A glutamate held between an antibody's lysine and arginine marks this largely helical site on EthD, the ethyl tert-butyl ether degradation protein from Alicyclobacillus.

The target sequence: MVKMVALFQRPENLPEFLAHYEEVHLPLVRQMPGLRKLELHRMYDARGGEANPFLMAEMYFDSRESLLESMKSPEGRAGGKDLQGFASGLVQIMLADVETEEF

The starting antibody Fv: VH: EVQLVQSGAEVKKPGASVKVSCKASGYTSTNLAMHWVRQAPGQGLEWIGGILPDYGAPFYRRKFQGRVTMTADTSTSTVYMELSSLRSEDTAVYYCARGTPETPTAFAYWGQGTLVTVSS VL: DVQVTQSPSSLSASVGDRVTITCRSSQSVYKIFGKPALSWYLHKPGKAPQLLIYEASSRLSGVPDRFSGSGSGTDFTLTISSLQPEDFATYYCQQKHKIKRTFGQGTKVEIK

Backbone model:
Amino acid sequence: MVKMVALFQRPENLPEFLAHYEEVHLPLVRQMPGLRKLELHRMYDARGGEANPFLMAEMYFDSRESLLESMKSPEGRAGGKDLQGFASGLVQIMLADVETEEF
Amino acid sequence: EVQLVQSGAEVKKPGASVKVSCKASGYTSTNLAMHWVRQAPGQGLEWIGGILPDYGAPFYRRKFQGRVTMTADTSTSTVYMELSSLRSEDTAVYYCARGTPETPTAFAYWGQGTLVTVSS
Amino acid sequence: DVQVTQSPSSLSASVGDRVTITCRSSQSVYKIFGKPALSWYLHKPGKAPQLLIYEASSRLSGVPDRFSGSGSGTDFTLTISSLQPEDFATYYCQQKHKIKRTFGQGTKVEIK
């Protein structure tokens, strides 16, 4: 199991950013082939205040190969292009291997 | 201010197809999805689906999957909904609808409606 | 699919009455960023629907103060504090789950 992690810095116009994210960007992400799970995190400071980065998205895939194929797909490229529009200079993308331990 | 203007009323026979247009005018900083909603006589509002105009990326309610096609022409700010294999139950007023950045999850803008009548 | 049921299906009222309409979802209404994706519309024959309330309780700009929304989880309410002649219409709630929307069956508010 691997995941893509997107960390977002707080934008100048948060309502407009979130409207686009929810109603344009996420629908594109949901169409990415091989996507198994999507987790969305609105982050807040440990003391309860505002955080920056303020938003984190985690997109899970079965393997690194599946993730890379998805990124190269038309759907994955549309998602990437959209990020460069509304989140230019605000987003950091990382990949991670996932190890899970349940108690 | 955003206005949504739809094409005129249509009369169709069972088995035919209909294509309804919705033209957006006015300024918006975000090109949100255009949605389609219908109301059959004596019935409530029914969501059909929508399209992300900038990507030509449609999404449909499962009930309509296989009979509906939504497309967009960004050069004219127009979206289209085509419904095929028409039945008498498809007689309805068809609306396009869209949110705003303030109300992205709801429909603040509506077209005037297009009556589609399916009769033998 | 999420199902949404309104109550009552119809009601009769007079100008000045307080009217309450409920909306019940088959599952907890979708939240992103802490706000329920639940809205209310007014619909009159021959006209397009009009948005009144979004995010359960937020009134759209230009909508009169007599309209208010409340609720969370599966249960939501639209209240009209003092019914006016222009308020006789059919009211719909709508939930959003991801990109998909579901309308309630409607509540017809008629003059007594």

Every structure and binding outcome here is computed, and none comes from an experiment. Antibody residues are marked HC (heavy chain) or LC (light chain) and numbered sequentially along each chain; unmarked residues are the target's. Each design is compared with the template, the best design so far.

Q: HC Y55, in CDR-H2, lies against L28 and A78 and hydrogen-bonds to D82. What does HC Y55V do?

A: The design is less likely to bind, by the model, so the template stays. Valine reaches only L28, and probably suffers from losing A78 and D82.

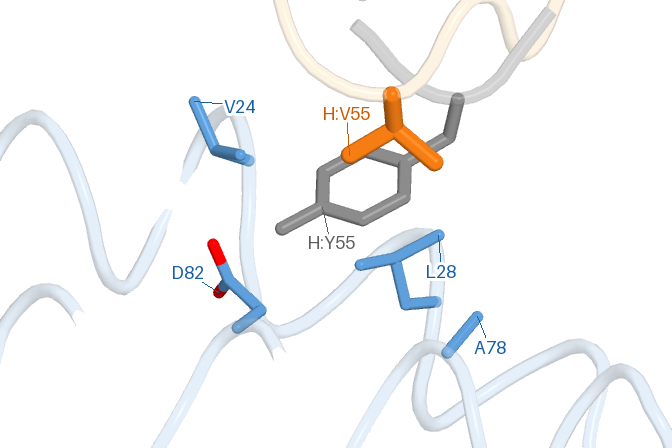
HC Y55V near V24, L28, A78 and D82, with the old side chain gray, the new one orange and target residues blue. Dashes in these pictures mark polar contacts in a single prediction; the text counts only contacts that most of the models share.

Q: LC K98, in CDR-L3, rests against R30. How does LC K98A fare?

A: Predicted binding is about as likely as before, and lysine stays. Alanine still meets R30, suggesting that this contact needs neither length nor charge. LC I32 loses touch with E22.

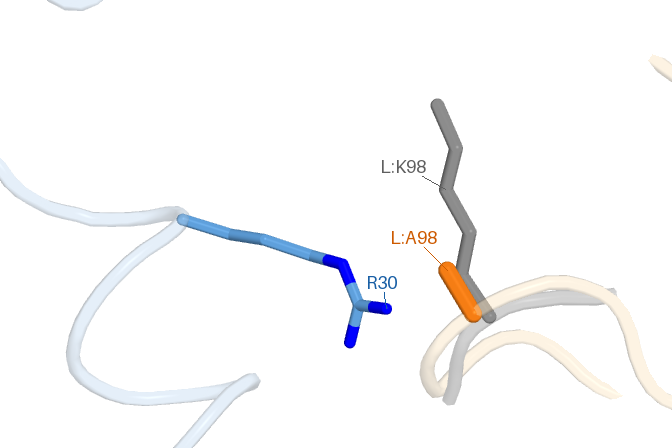
LC K98A beside R30.

Q: HC A57, in CDR-H2, just grazes L28 and Q31. What about HC A57L?

A: By the model, this design is more likely to bind, and it becomes the template. Leucine settles against both residues, presumably filling space that alanine leaves open.

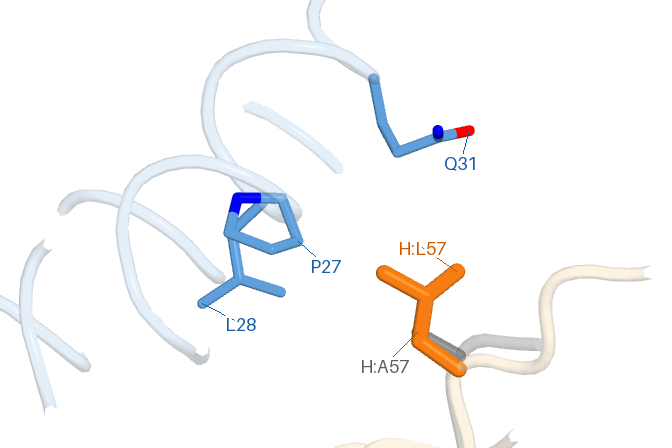
HC A57L with P27, L28 and Q31.

Q: LC R101, in CDR-L3, forms a salt bridge with E23. What follows from LC R101E?

A: Binding becomes far less likely in the model, so arginine remains. The new glutamate finds no lasting contact, and LC K96 loses its bridge to E22. Repulsion from the acidic patch is the likely cause.

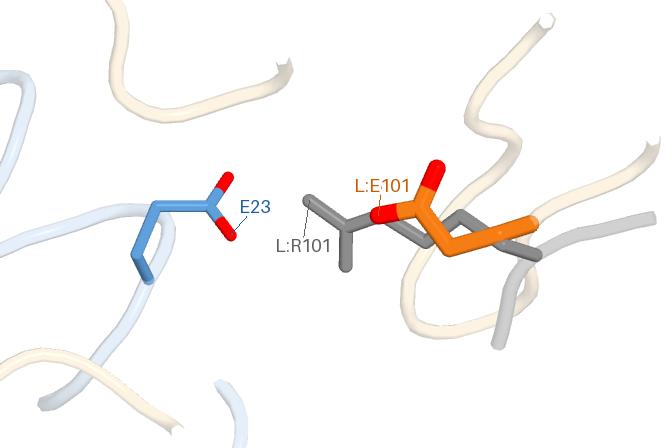
LC R101E beside E23.

Q: LC I99, also in CDR-L3, leans on P27. Does LC I99T matter?

A: The model sees little difference, and the template stands. Threonine keeps the P27 contact while LC K96 presses against E23, so a smaller, more polar residue seems sufficient.

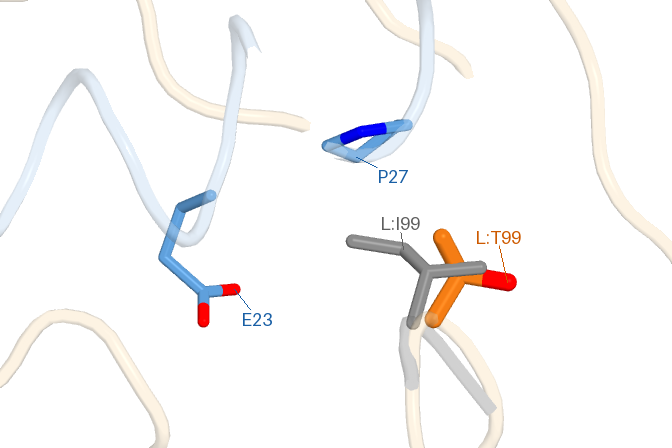
LC I99T with E23 and P27.

Q: HC L32, in CDR-H1, brushes A19, E23 and V24. What happens with HC L32I?

A: It is less likely to bind, by the model, and is dropped. Isoleucine has no stable contact. HC N31 gains H20, HC L57 gains P27 and LC I32 makes a backbone hydrogen bond to R42, but HC S29 loses E16, HC L52 loses L28 and LC F33 loses L55. Branching nearer the backbone may shift the loop.

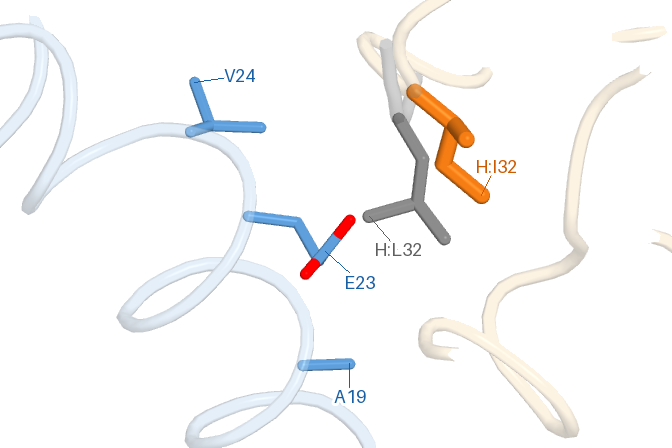
HC L32I with A19, E23 and V24.

Q: HC L52, in CDR-H2, sits on V24 and L28. How does HC L52F compare?

A: The model finds it less likely to bind, and leucine stays. The ring adds P27, but HC L57 trades Q31 for E75, HC S29 loses E16 and LC F33 loses L55. Despite some gains elsewhere, the bulk appears to disturb the fit.

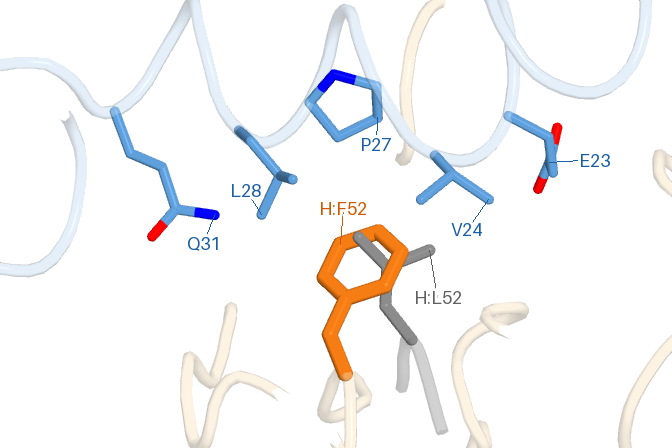
HC L52F with V24, P27, L28 and Q31.

Q: And HC L52W, replacing that same leucine on V24 and L28?

A: This design is far less likely to bind, by the model, and is set aside. Tryptophan touches what phenylalanine does, the Q31 and E16 contacts go again, and the bridge from LC K96 to E22 breaks. The cost grows with size, which suggests limited room.

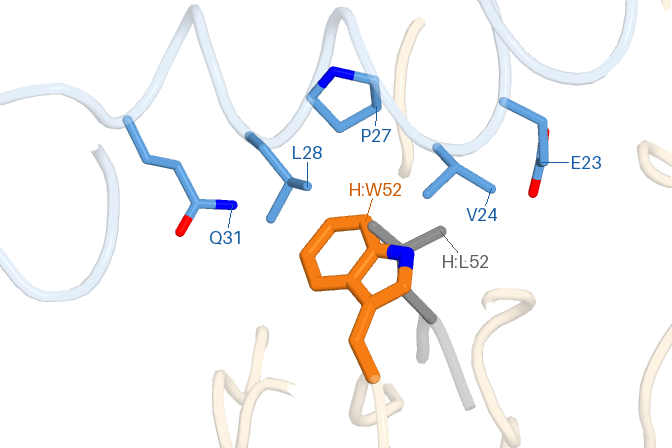
HC L52W with V24, P27, L28 and Q31.

Q: In this template, HC Y55 covers V24, L28 and A78 and hydrogen-bonds to D82. What does HC Y55M bring?

A: Modelled binding is far less likely, so tyrosine stays. Methionine touches V24, L28 and D82 but gives up A78 and the hydrogen bond, and packing thins elsewhere. Valine forfeits those same interactions, pointing to a need for tyrosine's ring, its hydroxyl or both.

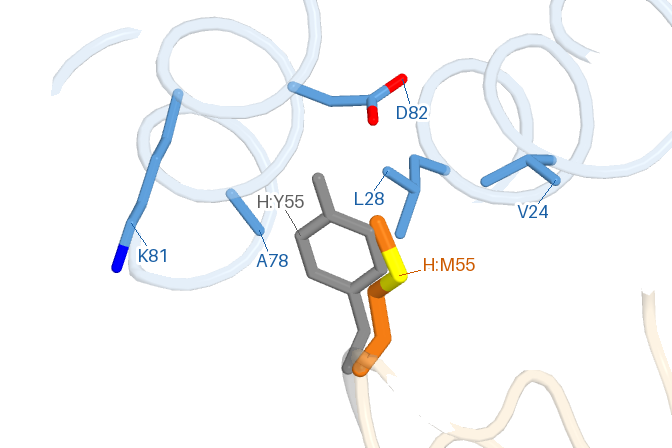
HC Y55M with V24, L28, A78 and D82.

Q: HC A33, in CDR-H1, has no consistent contact with the target. What comes of HC A33P?

A: The model makes it more likely to bind, and it is the new template. Proline meets E23 and LC Y30 gains a hydrogen bond to E22, though LC I32 leaves L40 and LC I99 leaves P27. Proline may steady the loop while adding contact surface.

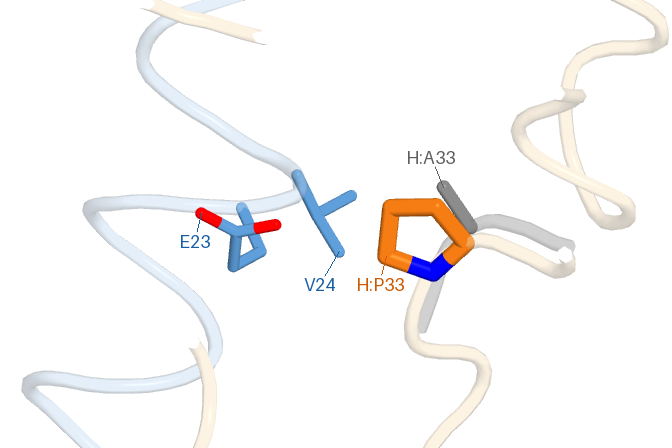
HC A33P with E23 and V24.

Q: LC I32, in CDR-L1, lies against E22. What is the effect of LC I32V?

A: Binding is more likely, by the model, and the substitution joins the template. Valine keeps E22, while LC F33 exchanges R42 for L40. The smaller residue perhaps lets its aromatic neighbour sit better.

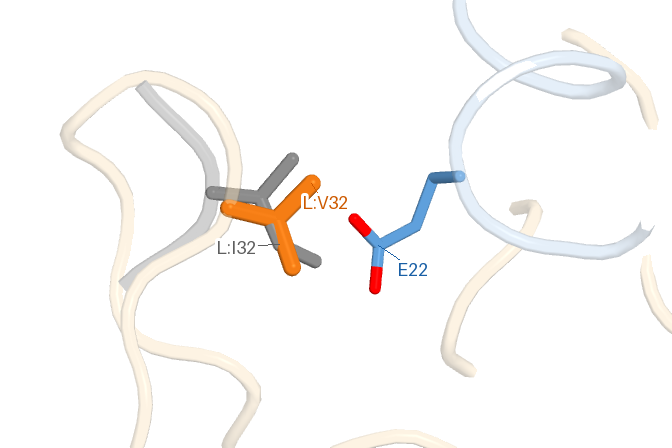
LC I32V beside E22.

Q: HC S29, in CDR-H1, hydrogen-bonds to E16. Where does HC S29N land?

A: It is about equally likely to bind in the model, and serine remains. Asparagine holds no lasting contact, so that hydrogen bond seems to contribute little.

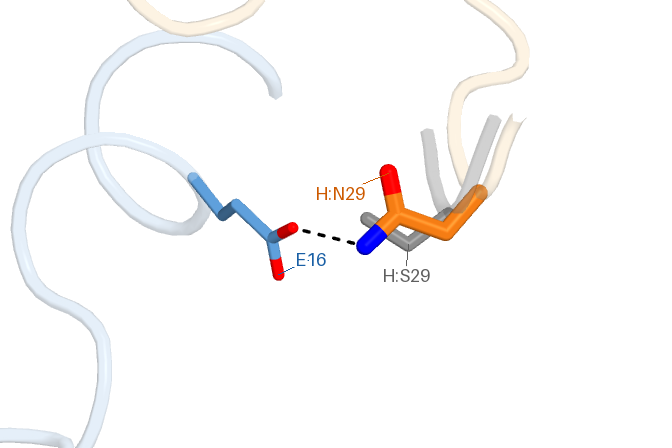
HC S29N beside E16.

Q: LC F33, in CDR-L1, nestles against L18 and L40. What does LC F33Y change?

A: By the model, the design is far less likely to bind, so phenylalanine stays. The antibody docks differently, with tyrosine against V24 and L28 and hydrogen-bonded to the V24 backbone. The hydroxyl probably suits the original nonpolar patch poorly.

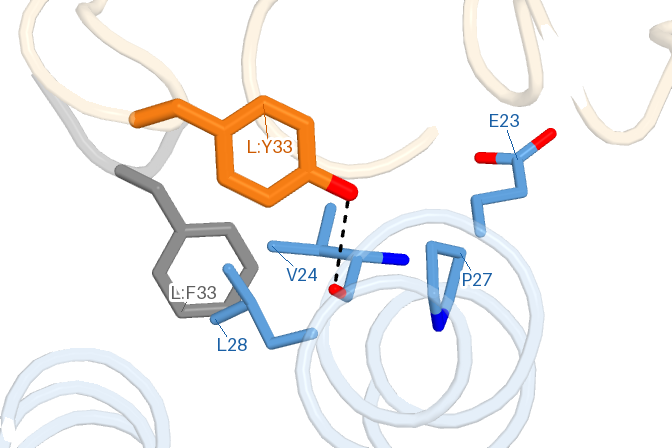
LC F33Y with E23, V24, P27 and L28, the old binder overlaid on the new pose.

Q: HC P101, in CDR-H3, touches E16. How about HC P101V?

A: The predicted chance of binding hardly moves, and proline is kept. Valine adds P15 while LC F33 loses L40, changes that may offset each other.

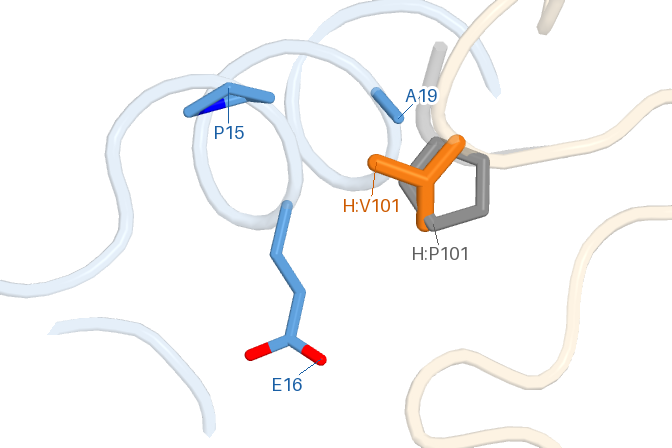
HC P101V with P15, E16 and A19.

Q: LC K96, in CDR-L3, forms salt bridges with E22 and E23. What results from LC K96H?

A: The model judges it far less likely to bind, and lysine stays. Histidine only grazes E22, LC Y30 loses its hold there and HC P101 leaves E16, although HC T105 gains E23 and LC F33 gains Y21. Shorter and mostly neutral, histidine presumably cannot replace lysine's charge.

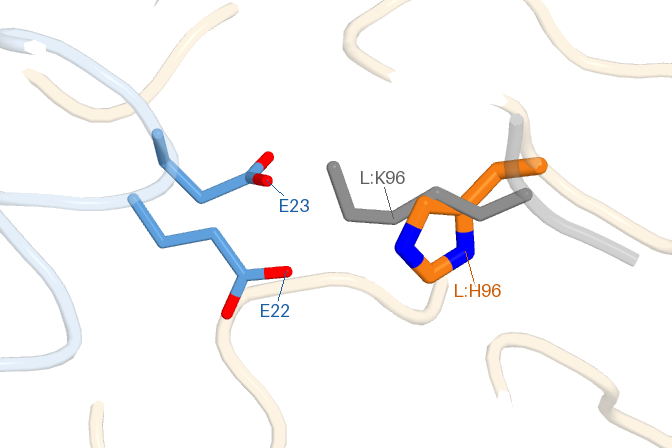
LC K96H with E22 and E23.

The best design carries HC A33P/A57L and LC I32V. By the model, it is far more likely to bind than the start, and its interface is predicted with confidence.

Its sequence: VH: EVQLVQSGAEVKKPGASVKVSCKASGYTSTNLPMHWVRQAPGQGLEWIGGILPDYGLPFYRRKFQGRVTMTADTSTSTVYMELSSLRSEDTAVYYCARGTPETPTAFAYWGQGTLVTVSS VL: DVQVTQSPSSLSASVGDRVTITCRSSQSVYKVFGKPALSWYLHKPGKAPQLLIYEASSRLSGVPDRFSGSGSGTDFTLTISSLQPEDFATYYCQQKHKIKRTFGQGTKVEIK

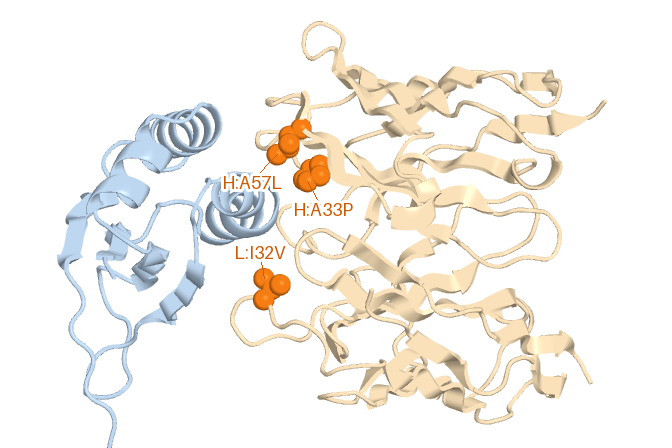
The final complex, with the target pale blue, the binder pale orange and side chains that differ from the start as orange spheres.

So what does this target want? The predictions favor long, positively charged side chains facing E22 and E23, supplied by LC K96 and LC R101. They favor leucine at HC 52 against V24 and L28, tyrosine at HC 55 reaching on to A78 and D82, and phenylalanine at LC 33 against L18 and L40.

Around these, they prefer leucine at HC 32, proline at HC 33, valine at LC 32 and leucine at HC 57, although the last is not among the final design's steady contacts. HC 29, HC 101, LC 98 and LC 99 tolerate the substitutions tried. The model argues against removing or reversing the charges at the acidic patch, crowding HC 52 with an aromatic ring, replacing HC Y55 with a nonpolar chain, or adding a hydroxyl to LC F33.